The target is a heavy-metal-associated domain-containing protein from Massilia.

Target sequence: MIHQNLQLAGVLDAAGVAKITKALRAIDGVAEAVASDGASRVGIVYDSDSTSAQEIAAVLERAGYPLHDKPKSGGGCCGACGGSGH

Starting nanobody, numbered sequentially along the chain: QVQLVESGGGSAQPGGSLRLSCAVSGSLAGIVFIGWFRQAPGKQRELVARIIRRKNRINYADSVKGRFTISRDNGWNTVYLQSNSLKPEDSAVYYCNVVMLSYGTLRAYEYWGQGTQVTVSS

Computed backbone of the complex, before any changes:
Amino acid sequence: MIHQNLQLAGVLDAAGVAKITKALRAIDGVAEAVASDGASRVGIVYDSDSTSAQEIAAVLERAGYPLHDKPKSGGGCCGACGGSGH
Amino acid sequence: QVQLVESGGGSAQPGGSLRLSCAVSGSLAGIVFIGWFRQAPGKQRELVARIIRRKNRINYADSVKGRFTISRDNGWNTVYLQSNSLKPEDSAVYYCNVVMLSYGTLRAYEYWGQGTQVTVSS
Repeated sequence: MIHQNLQLAGVLDAAGVAKITKALRAIDGVAEAVASDGASRVGIVYDSDSTSAQEIAAVLERAGYPLHDKPKSGGGCCGACGGSGH
Repeated sequence: QVQLVESGGGSAQPGGSLRLSCAVSGSLAGIVFIGWFRQAPGKQRELVARIIRRKNRINYADSVKGRFTISRDNGWNTVYLQSNSLKPEDSAVYYCNVVMLSYGTLRAYEYWGQGTQVTVSS
């Protein structure tokens, strides 16, 4: 099991807390998700054998609350940025 | 804030059984999962079994599936590990473990018992 605090791009209201905790808890490999009104962070405990950080990020984006630092986001990359394109 | 006390360890013959108990005291709000890990000399601590509270789901290590059964009382005050068909490879210190997630601070807290020795003769 992995514990992470995920940094969101935006701040949660009460409706956002309910929406994202419900969506995250529906993921099969997620044991628990906790967030607070007025915060921009989500506490999550999940099984990395059953789900991934990328899947969690995708669920949050679909719910309208994307992570601040998205995996594999290539914003601002140029030819000099070279081969770490994961 | 949480205390875990294991009991029920001891010696067994191959094919025998032991029932481990973990008494859980303190604040039980925010339990994410509770279960059993084990560590043999010279090896890393490994999962044996856990109950995921929100999902009411049980995970077993492949090495114990069909032989070990985890259960708990309704109040989460006691968690059991029924260990059947014991093998010498099951010899280890068995630890009760709780992971909690604080609602307000989003901090995870991990609690371990002192461990109980299980020894299966060869």

Every structure and binding outcome here comes from computational prediction rather than measurement.

## Variant 1: I31V

When introduced into the nanobody, I31V is predicted to improve binding. Ile31 in CDR1 has no consistent contact, and the shorter valine only grazes the target's Glu32. Elsewhere, the binder's Phe33 now reaches target Val45 and its Leu101 reaches target His3 and Ile44, while its Ile52 leaves target Met1. The benefit may be indirect, from better seating against the target's strands. This becomes the baseline.

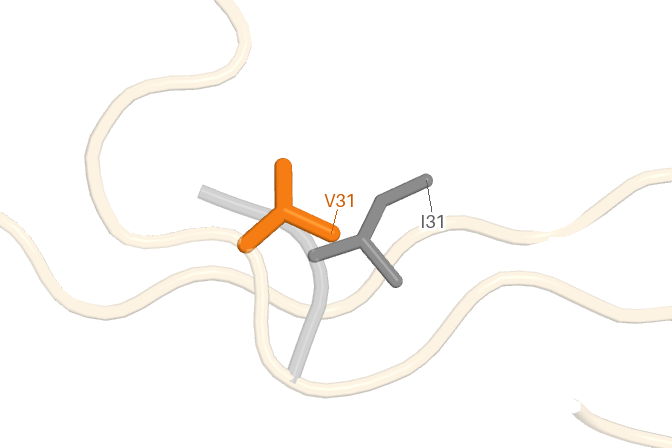
I31V, with no target residue near enough to draw; close-ups show old side chains in gray, new ones in orange and target residues in blue. The close-ups each come from a single predicted structure, whose polar contacts are dashed; the text goes by what most predictions agree on, which may be fewer bonds.

## Variant 2: K55R

The K55R variant is predicted to be a far worse binder than the baseline. Lys55 in CDR2 hydrogen-bonds to the target backbone at Arg25 and Ile27, near the end of a helix. With arginine, the complex cannot be modelled reliably. The charge is unchanged, so the likely issue is shape: lysine's compact ammonium group may fit among backbone carbonyls where a broad guanidinium cannot. Lys55 stays.

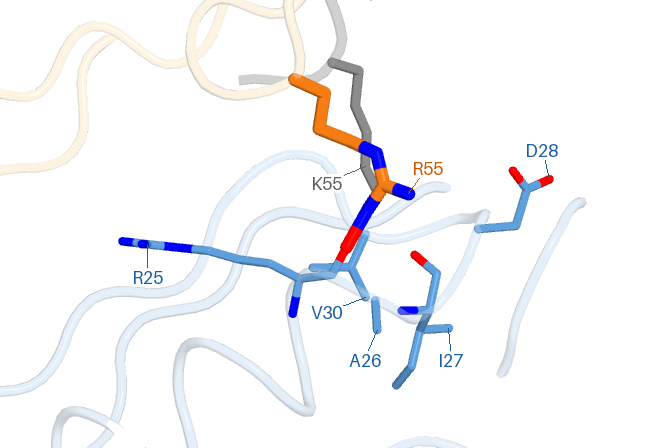
K55R beside target residues Arg25 through Asp28 and Val30.

## Variant 3: L101N

Relative to the baseline, L101N greatly weakens the predicted association. Leu101 in CDR3 lies against the target's His3, Glu32, Val34, Ile44 and Val45, and the asparagine variant has no dependable docking arrangement. The two side chains are similar in size, but burying an amide on this partly hydrophobic surface probably costs water contacts that the target cannot replace. Leucine is retained.

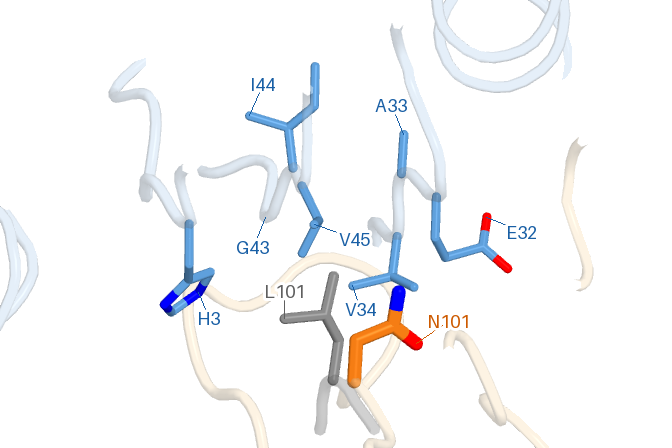
L101N laid onto the earlier design's pose, near target His3, Glu32, Val34, Ile44 and Val45.

## Variant 4: R54I and S102E

Applied together, R54I and S102E yield a much looser predicted binder. Arg54 in CDR2 forms a salt bridge with target Glu32 and rests against target Arg25 despite their like charges, while Ser102 in CDR3 only brushes target Val34. The variant's placement is uncertain. Isoleucine cannot form the salt bridge, and the new glutamate might be repelled by target Glu32, but these effects cannot be separated. Neither substitution is kept.

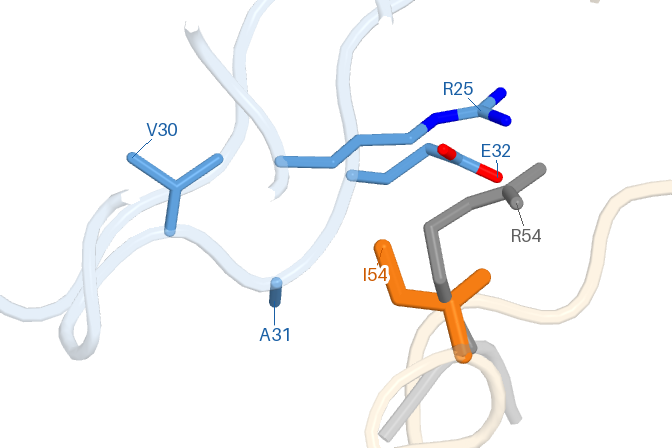
R54I with target Arg25, Val30, Ala31 and Glu32.

## Variant 5: Y103W

In the model, Y103W severely impairs binding. Tyr103 in CDR3 sits against target Val34 and hydrogen-bonds through its backbone to target Ser36. With tryptophan, no convincing complex emerges. The larger indole may be hard to accommodate while the loop holds that backbone bond. The baseline is unchanged.

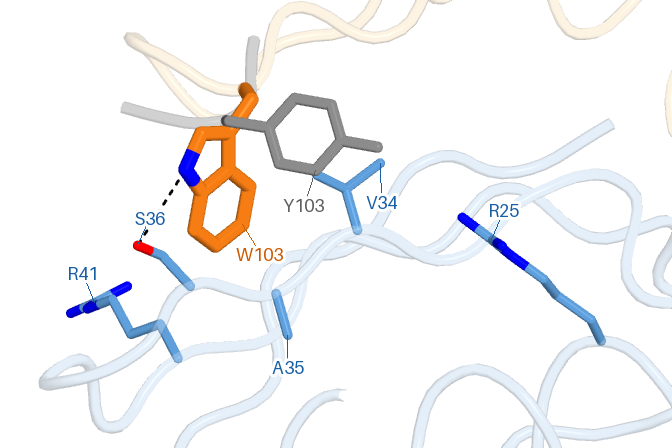
Y103W with target Arg25, Val34, Ala35, Ser36 and Arg41.

## Variant 6: G104E

G104E gives a better predicted binder than the baseline. Neither glycine nor glutamate at this CDR3 position touches the target consistently, and the only contact change is that the binder's Leu106 leaves target Gly43. The contacts do not explain the gain, although replacing glycine can restrict a loop's flexibility. Glu104 is carried forward.

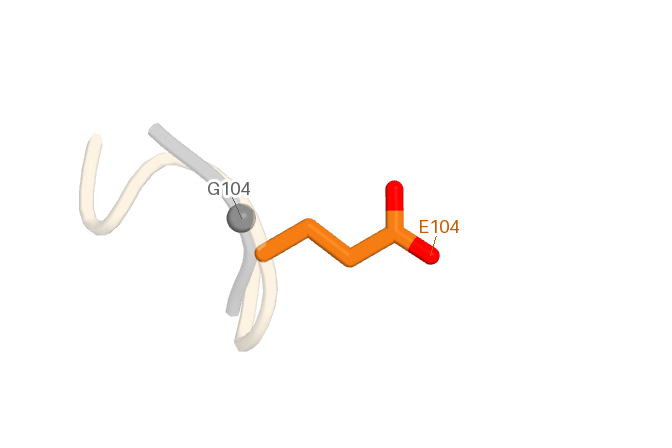
G104E, with no target residue close enough to show.

## Variant 7: F33A and Y103P

Together, F33A and Y103P strengthen the modelled association. Phe33 in CDR1 covers target Met1, Ala31 and Val45, whereas alanine only skims Met1. The binder's Arg50 and Ile52 now meet that methionine, and its Val99 meets target Val45. Pro103 gives up tyrosine's hydrogen bond to target Arg25 and its contact with target Val34, but keeps the backbone bond to target Ser36. The binder's Leu101 and Leu106 also lose some contacts, including those with target His3.

Proline may stiffen CDR3 while alanine lets its neighbours approach, though neither can be credited alone. Both join the baseline.

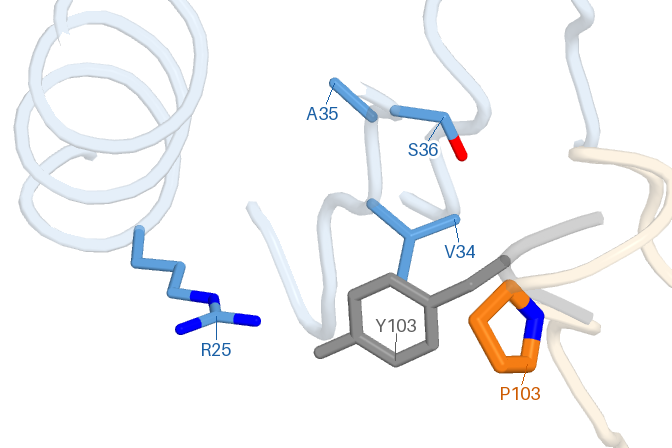
Y103P with target Arg25, Val34, Ala35 and Ser36.

## Variant 8: V99S and S102I

The pair V99S and S102I yields a far looser binder in the prediction. Val99 in CDR3 nestles against target His3 and Val45, while serine makes only glancing contact with target Met1 and His3. Ile102 loses even the light touch that Ser102 has on target Val34. The binder's Leu106 and Glu110 gain interactions, but its Leu101 loses some and its Pro103 drops the bond to target Ser36. Lost nonpolar packing at position 99 is a plausible contributor, and the pair is discarded.

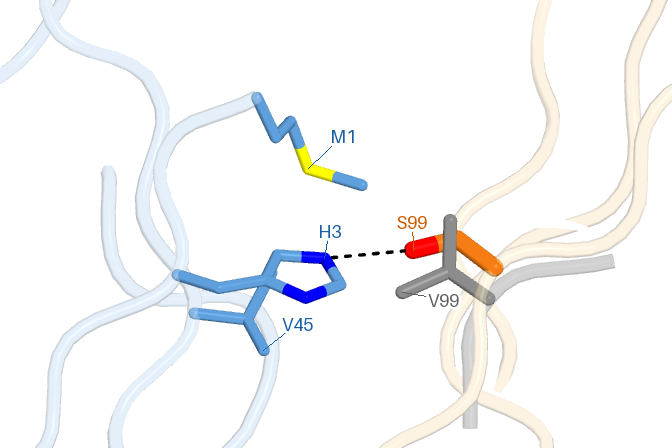
V99S with target Met1, His3 and Val45.

## Variant 9: V99N

Introduced alone, V99N is expected to impair binding severely. Asparagine trades valine's packing against target His3 and Val45 for a hydrogen bond to His3. The binder's Glu110 leaves that histidine, and the bond from its Pro103 to target Ser36 again disappears. Both polar replacements point the same way: position 99 seems to need a nonpolar side chain, and a new hydrogen bond does not compensate. Val99 remains.

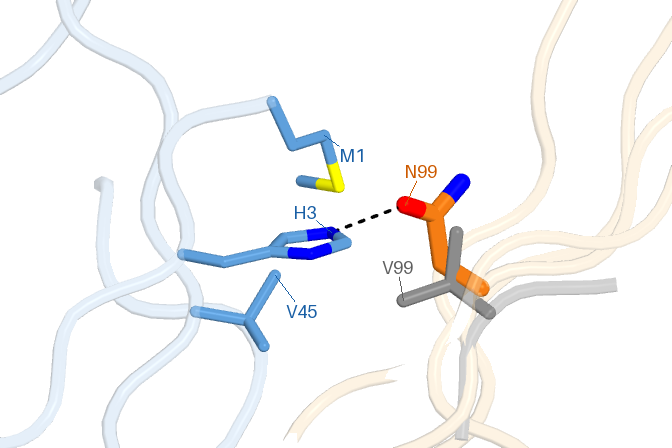
V99N with target Met1, His3 and Val45.

## Variant 10: L106S and E110S

The variant with L106S and E110S is a worse predicted binder than the baseline. Leu106 in CDR3 contacts target Val34, Ala35 and Arg41, and its backbone bonds to target Asn5. Serine keeps that bond, adds one to the backbone of target Arg41 and meets target Val42, but leaves Val34 and Ala35. The binder's Thr105 also gains a backbone bond to target Asn5, while Ser110 has much less contact with target His3 than Glu110 does. Reduced packing at either position could outweigh the added bonds. Neither substitution is adopted.

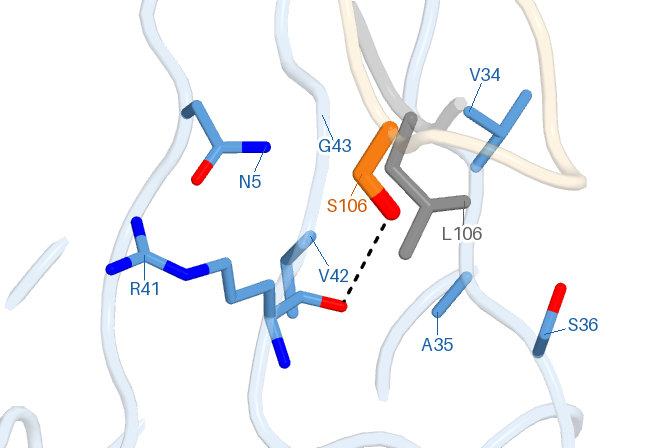
L106S with target Asn5, Val34, Ala35, Ser36 and Arg41.

## Variant 11: E110N

Compared with the baseline, E110N weakens the computed association. Glu110 leans on target His3, whereas asparagine has no lasting contact. Nearby packing shifts too: the binder's Val99 leaves target Val45, although its Leu106 regains a backbone bond to target His3. Glutamate's length or charge may help position CDR3, which would also fit the result for the pair containing E110S. Glu110 stays.

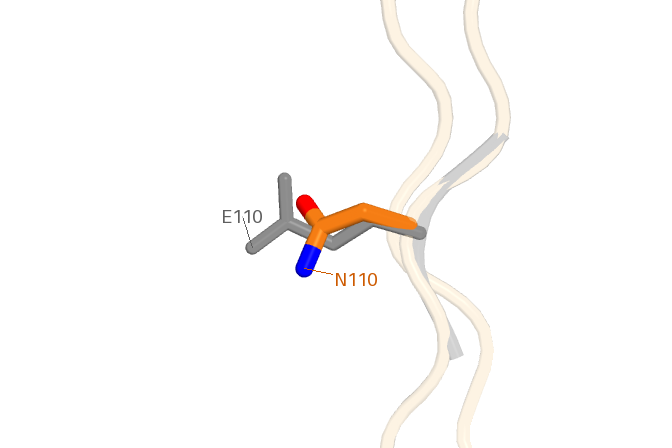
E110N with the old binder laid onto the new pose and no target residue within drawing distance.

## Variant 12: L106F

L106F yields a binder predicted to be roughly equivalent to the baseline. Phenylalanine keeps leucine's backbone bond to target Asn5 and its packing on target Val34, Ala35 and Arg41, and extends to target Ser36 and Ala39. The binder's Thr105 adds a backbone bond to target Asn5. There appears to be room for a larger hydrophobic group, but no clear reward for it, so Leu106 remains.

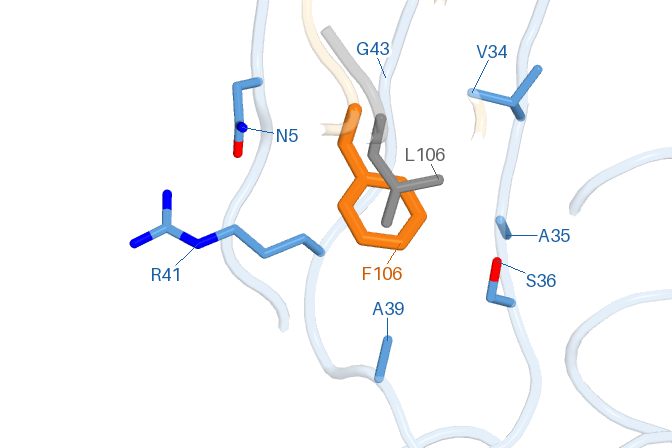
L106F with target Asn5, Val34, Ala35, Ser36, Ala39 and Arg41.

## Variant 13: L101N

Introduced into the current baseline, L101N sharply impairs predicted binding. Leu101 now spans target Glu32 through Val34 and Gly43 through Val45, and asparagine again leaves the binding mode unresolved. The same result in two backgrounds supports a need for nonpolar packing across these strands. Leucine stays.

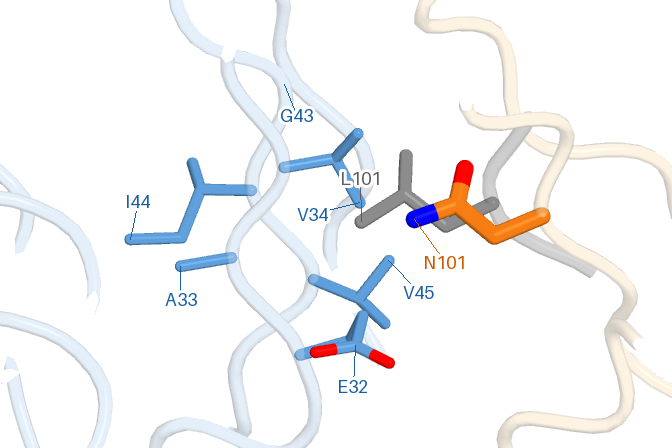
L101N with target Glu32 through Val34 and Gly43 through Val45.

## Variant 14: N56D, M100R and A108V

The variant combining N56D, M100R and A108V is predicted to bind better than the baseline. Position 56 in CDR2 and position 100 in CDR3 have no persistent target contact before or after. Val108, like the alanine it replaces, touches target His3, but offers more nonpolar surface.

Elsewhere in the binder, Arg53 gains a salt bridge to target Glu32, Pro103 meets target Val34 and Leu106 bonds through its backbone to target His3. The binder's Val32, Arg50 and Arg57 lose contacts with target Ala31, Met1 and Asp28, respectively. The gain may come from this rearrangement and cannot be assigned to one substitution. All three are carried forward.

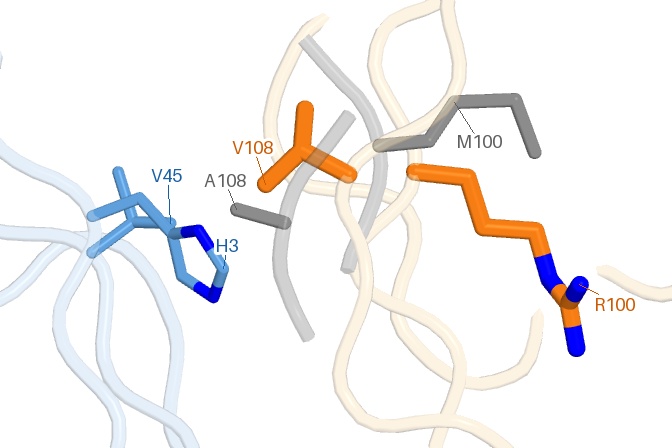
A108V and M100R with target His3 and Val45.

## Variant 15: I58T

Relative to the baseline, I58T leaves the predicted association about the same. Neither isoleucine nor threonine at this CDR2 position engages the target consistently. The neighbouring Arg57 gains a salt bridge to target Asp28 without clear benefit, perhaps because water competes for the pairing. Ile58 is retained.

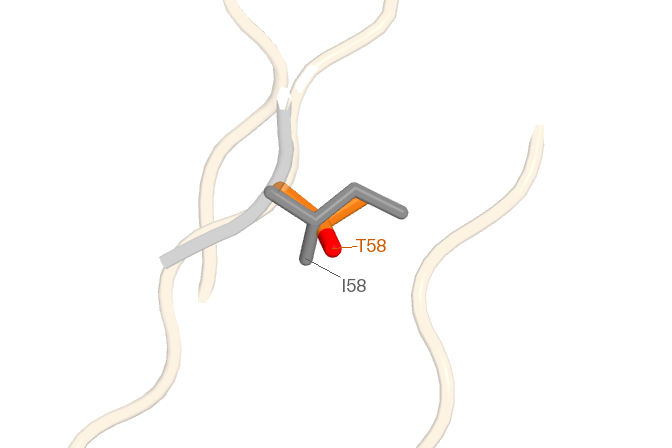
I58T, with no target residue near enough to include.

## Variant 16: R54I, L101F and V108L

Applied together, R54I, L101F and V108L yield a much looser modelled binder, with no trustworthy placement on the target. R54I removes the arginine paired with target Glu32. The other substitutions enlarge side chains already in contact: Leu101 against target His3, Val34 and Gly43 through Val45, and Val108 against target His3. Lost charge pairing, crowding or both could be responsible. The baseline stands.

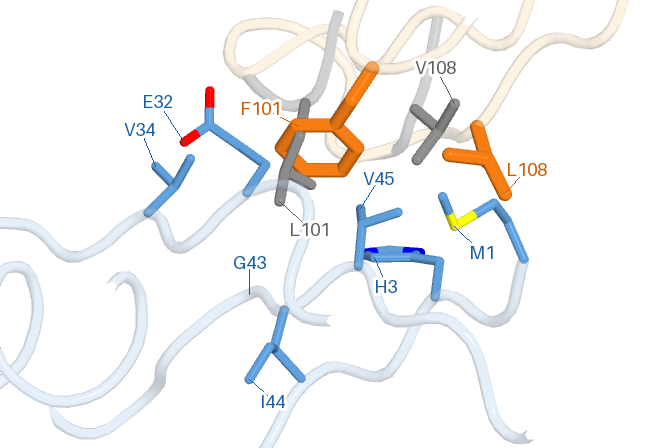
L101F and V108L with target Met1, His3, Glu32, Val34 and Gly43 through Val45.

## Variant 17: R54P and L106E

When introduced together, R54P and L106E are predicted to impair binding severely, and no reliable complex results. Proline cannot replace the salt bridge from Arg54 to target Glu32 and may distort CDR2. Leu106 bonds through its backbone to target His3 and Asn5 and rests against target Asn5 and Arg41. Glutamate could in principle pair with that arginine, but sacrifices nonpolar surface. Either substitution might cause the loss, and neither is kept.

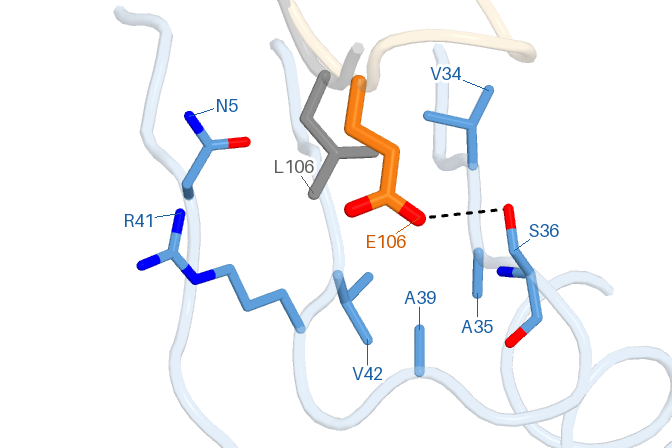
L106E with target Asn5, Val34, Ala35, Ser36, Ala39 and Arg41.

## What the predictions favor

The best design is variant 14, carrying I31V, F33A, N56D, M100R, Y103P, G104E and A108V. It is predicted to bind far better than the starting nanobody, with a confidently modelled interface.

Final sequence: QVQLVESGGGSAQPGGSLRLSCAVSGSLAGVVAIGWFRQAPGKQRELVARIIRRKDRINYADSVKGRFTISRDNGWNTVYLQSNSLKPEDSAVYYCNVVRLSPETLRVYEYWGQGTQVTVSS

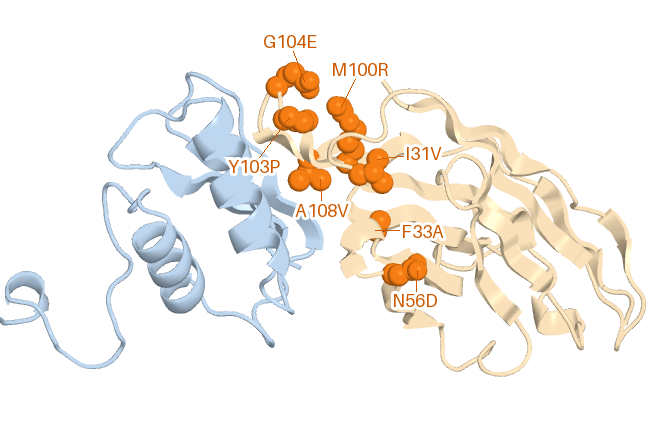
The final complex, with the target in pale blue, the binder in pale orange and side chains that differ from the start as orange spheres.

The predictions favor nonpolar coverage of the target's strands around His3, Val34, Ile44 and Val45. The binder's Leu101 is central, supported by Val108, Val32 and, nearer target Met1, Ile52. Valine is preferred at binder position 99, even though it has no steady contact in the final model. Position 106 accepts leucine or phenylalanine, with its backbone bonding to target Asn5. Proline at 103 preserves the backbone bond to target Ser36, and glutamate is preferred to asparagine at 110.

In CDR2, the models favor lysine at 55 against the target backbone at Arg25 and Ile27, with Arg53 and Arg54 paired to target Glu32. Every variant lacking Arg54 fares much worse in prediction, although each also carries other substitutions.

The predictions argue against polar residues at binder positions 99 and 101, arginine at 55 and tryptophan at 103. They also give little reason to trade existing nonpolar packing for extra hydrogen bonds.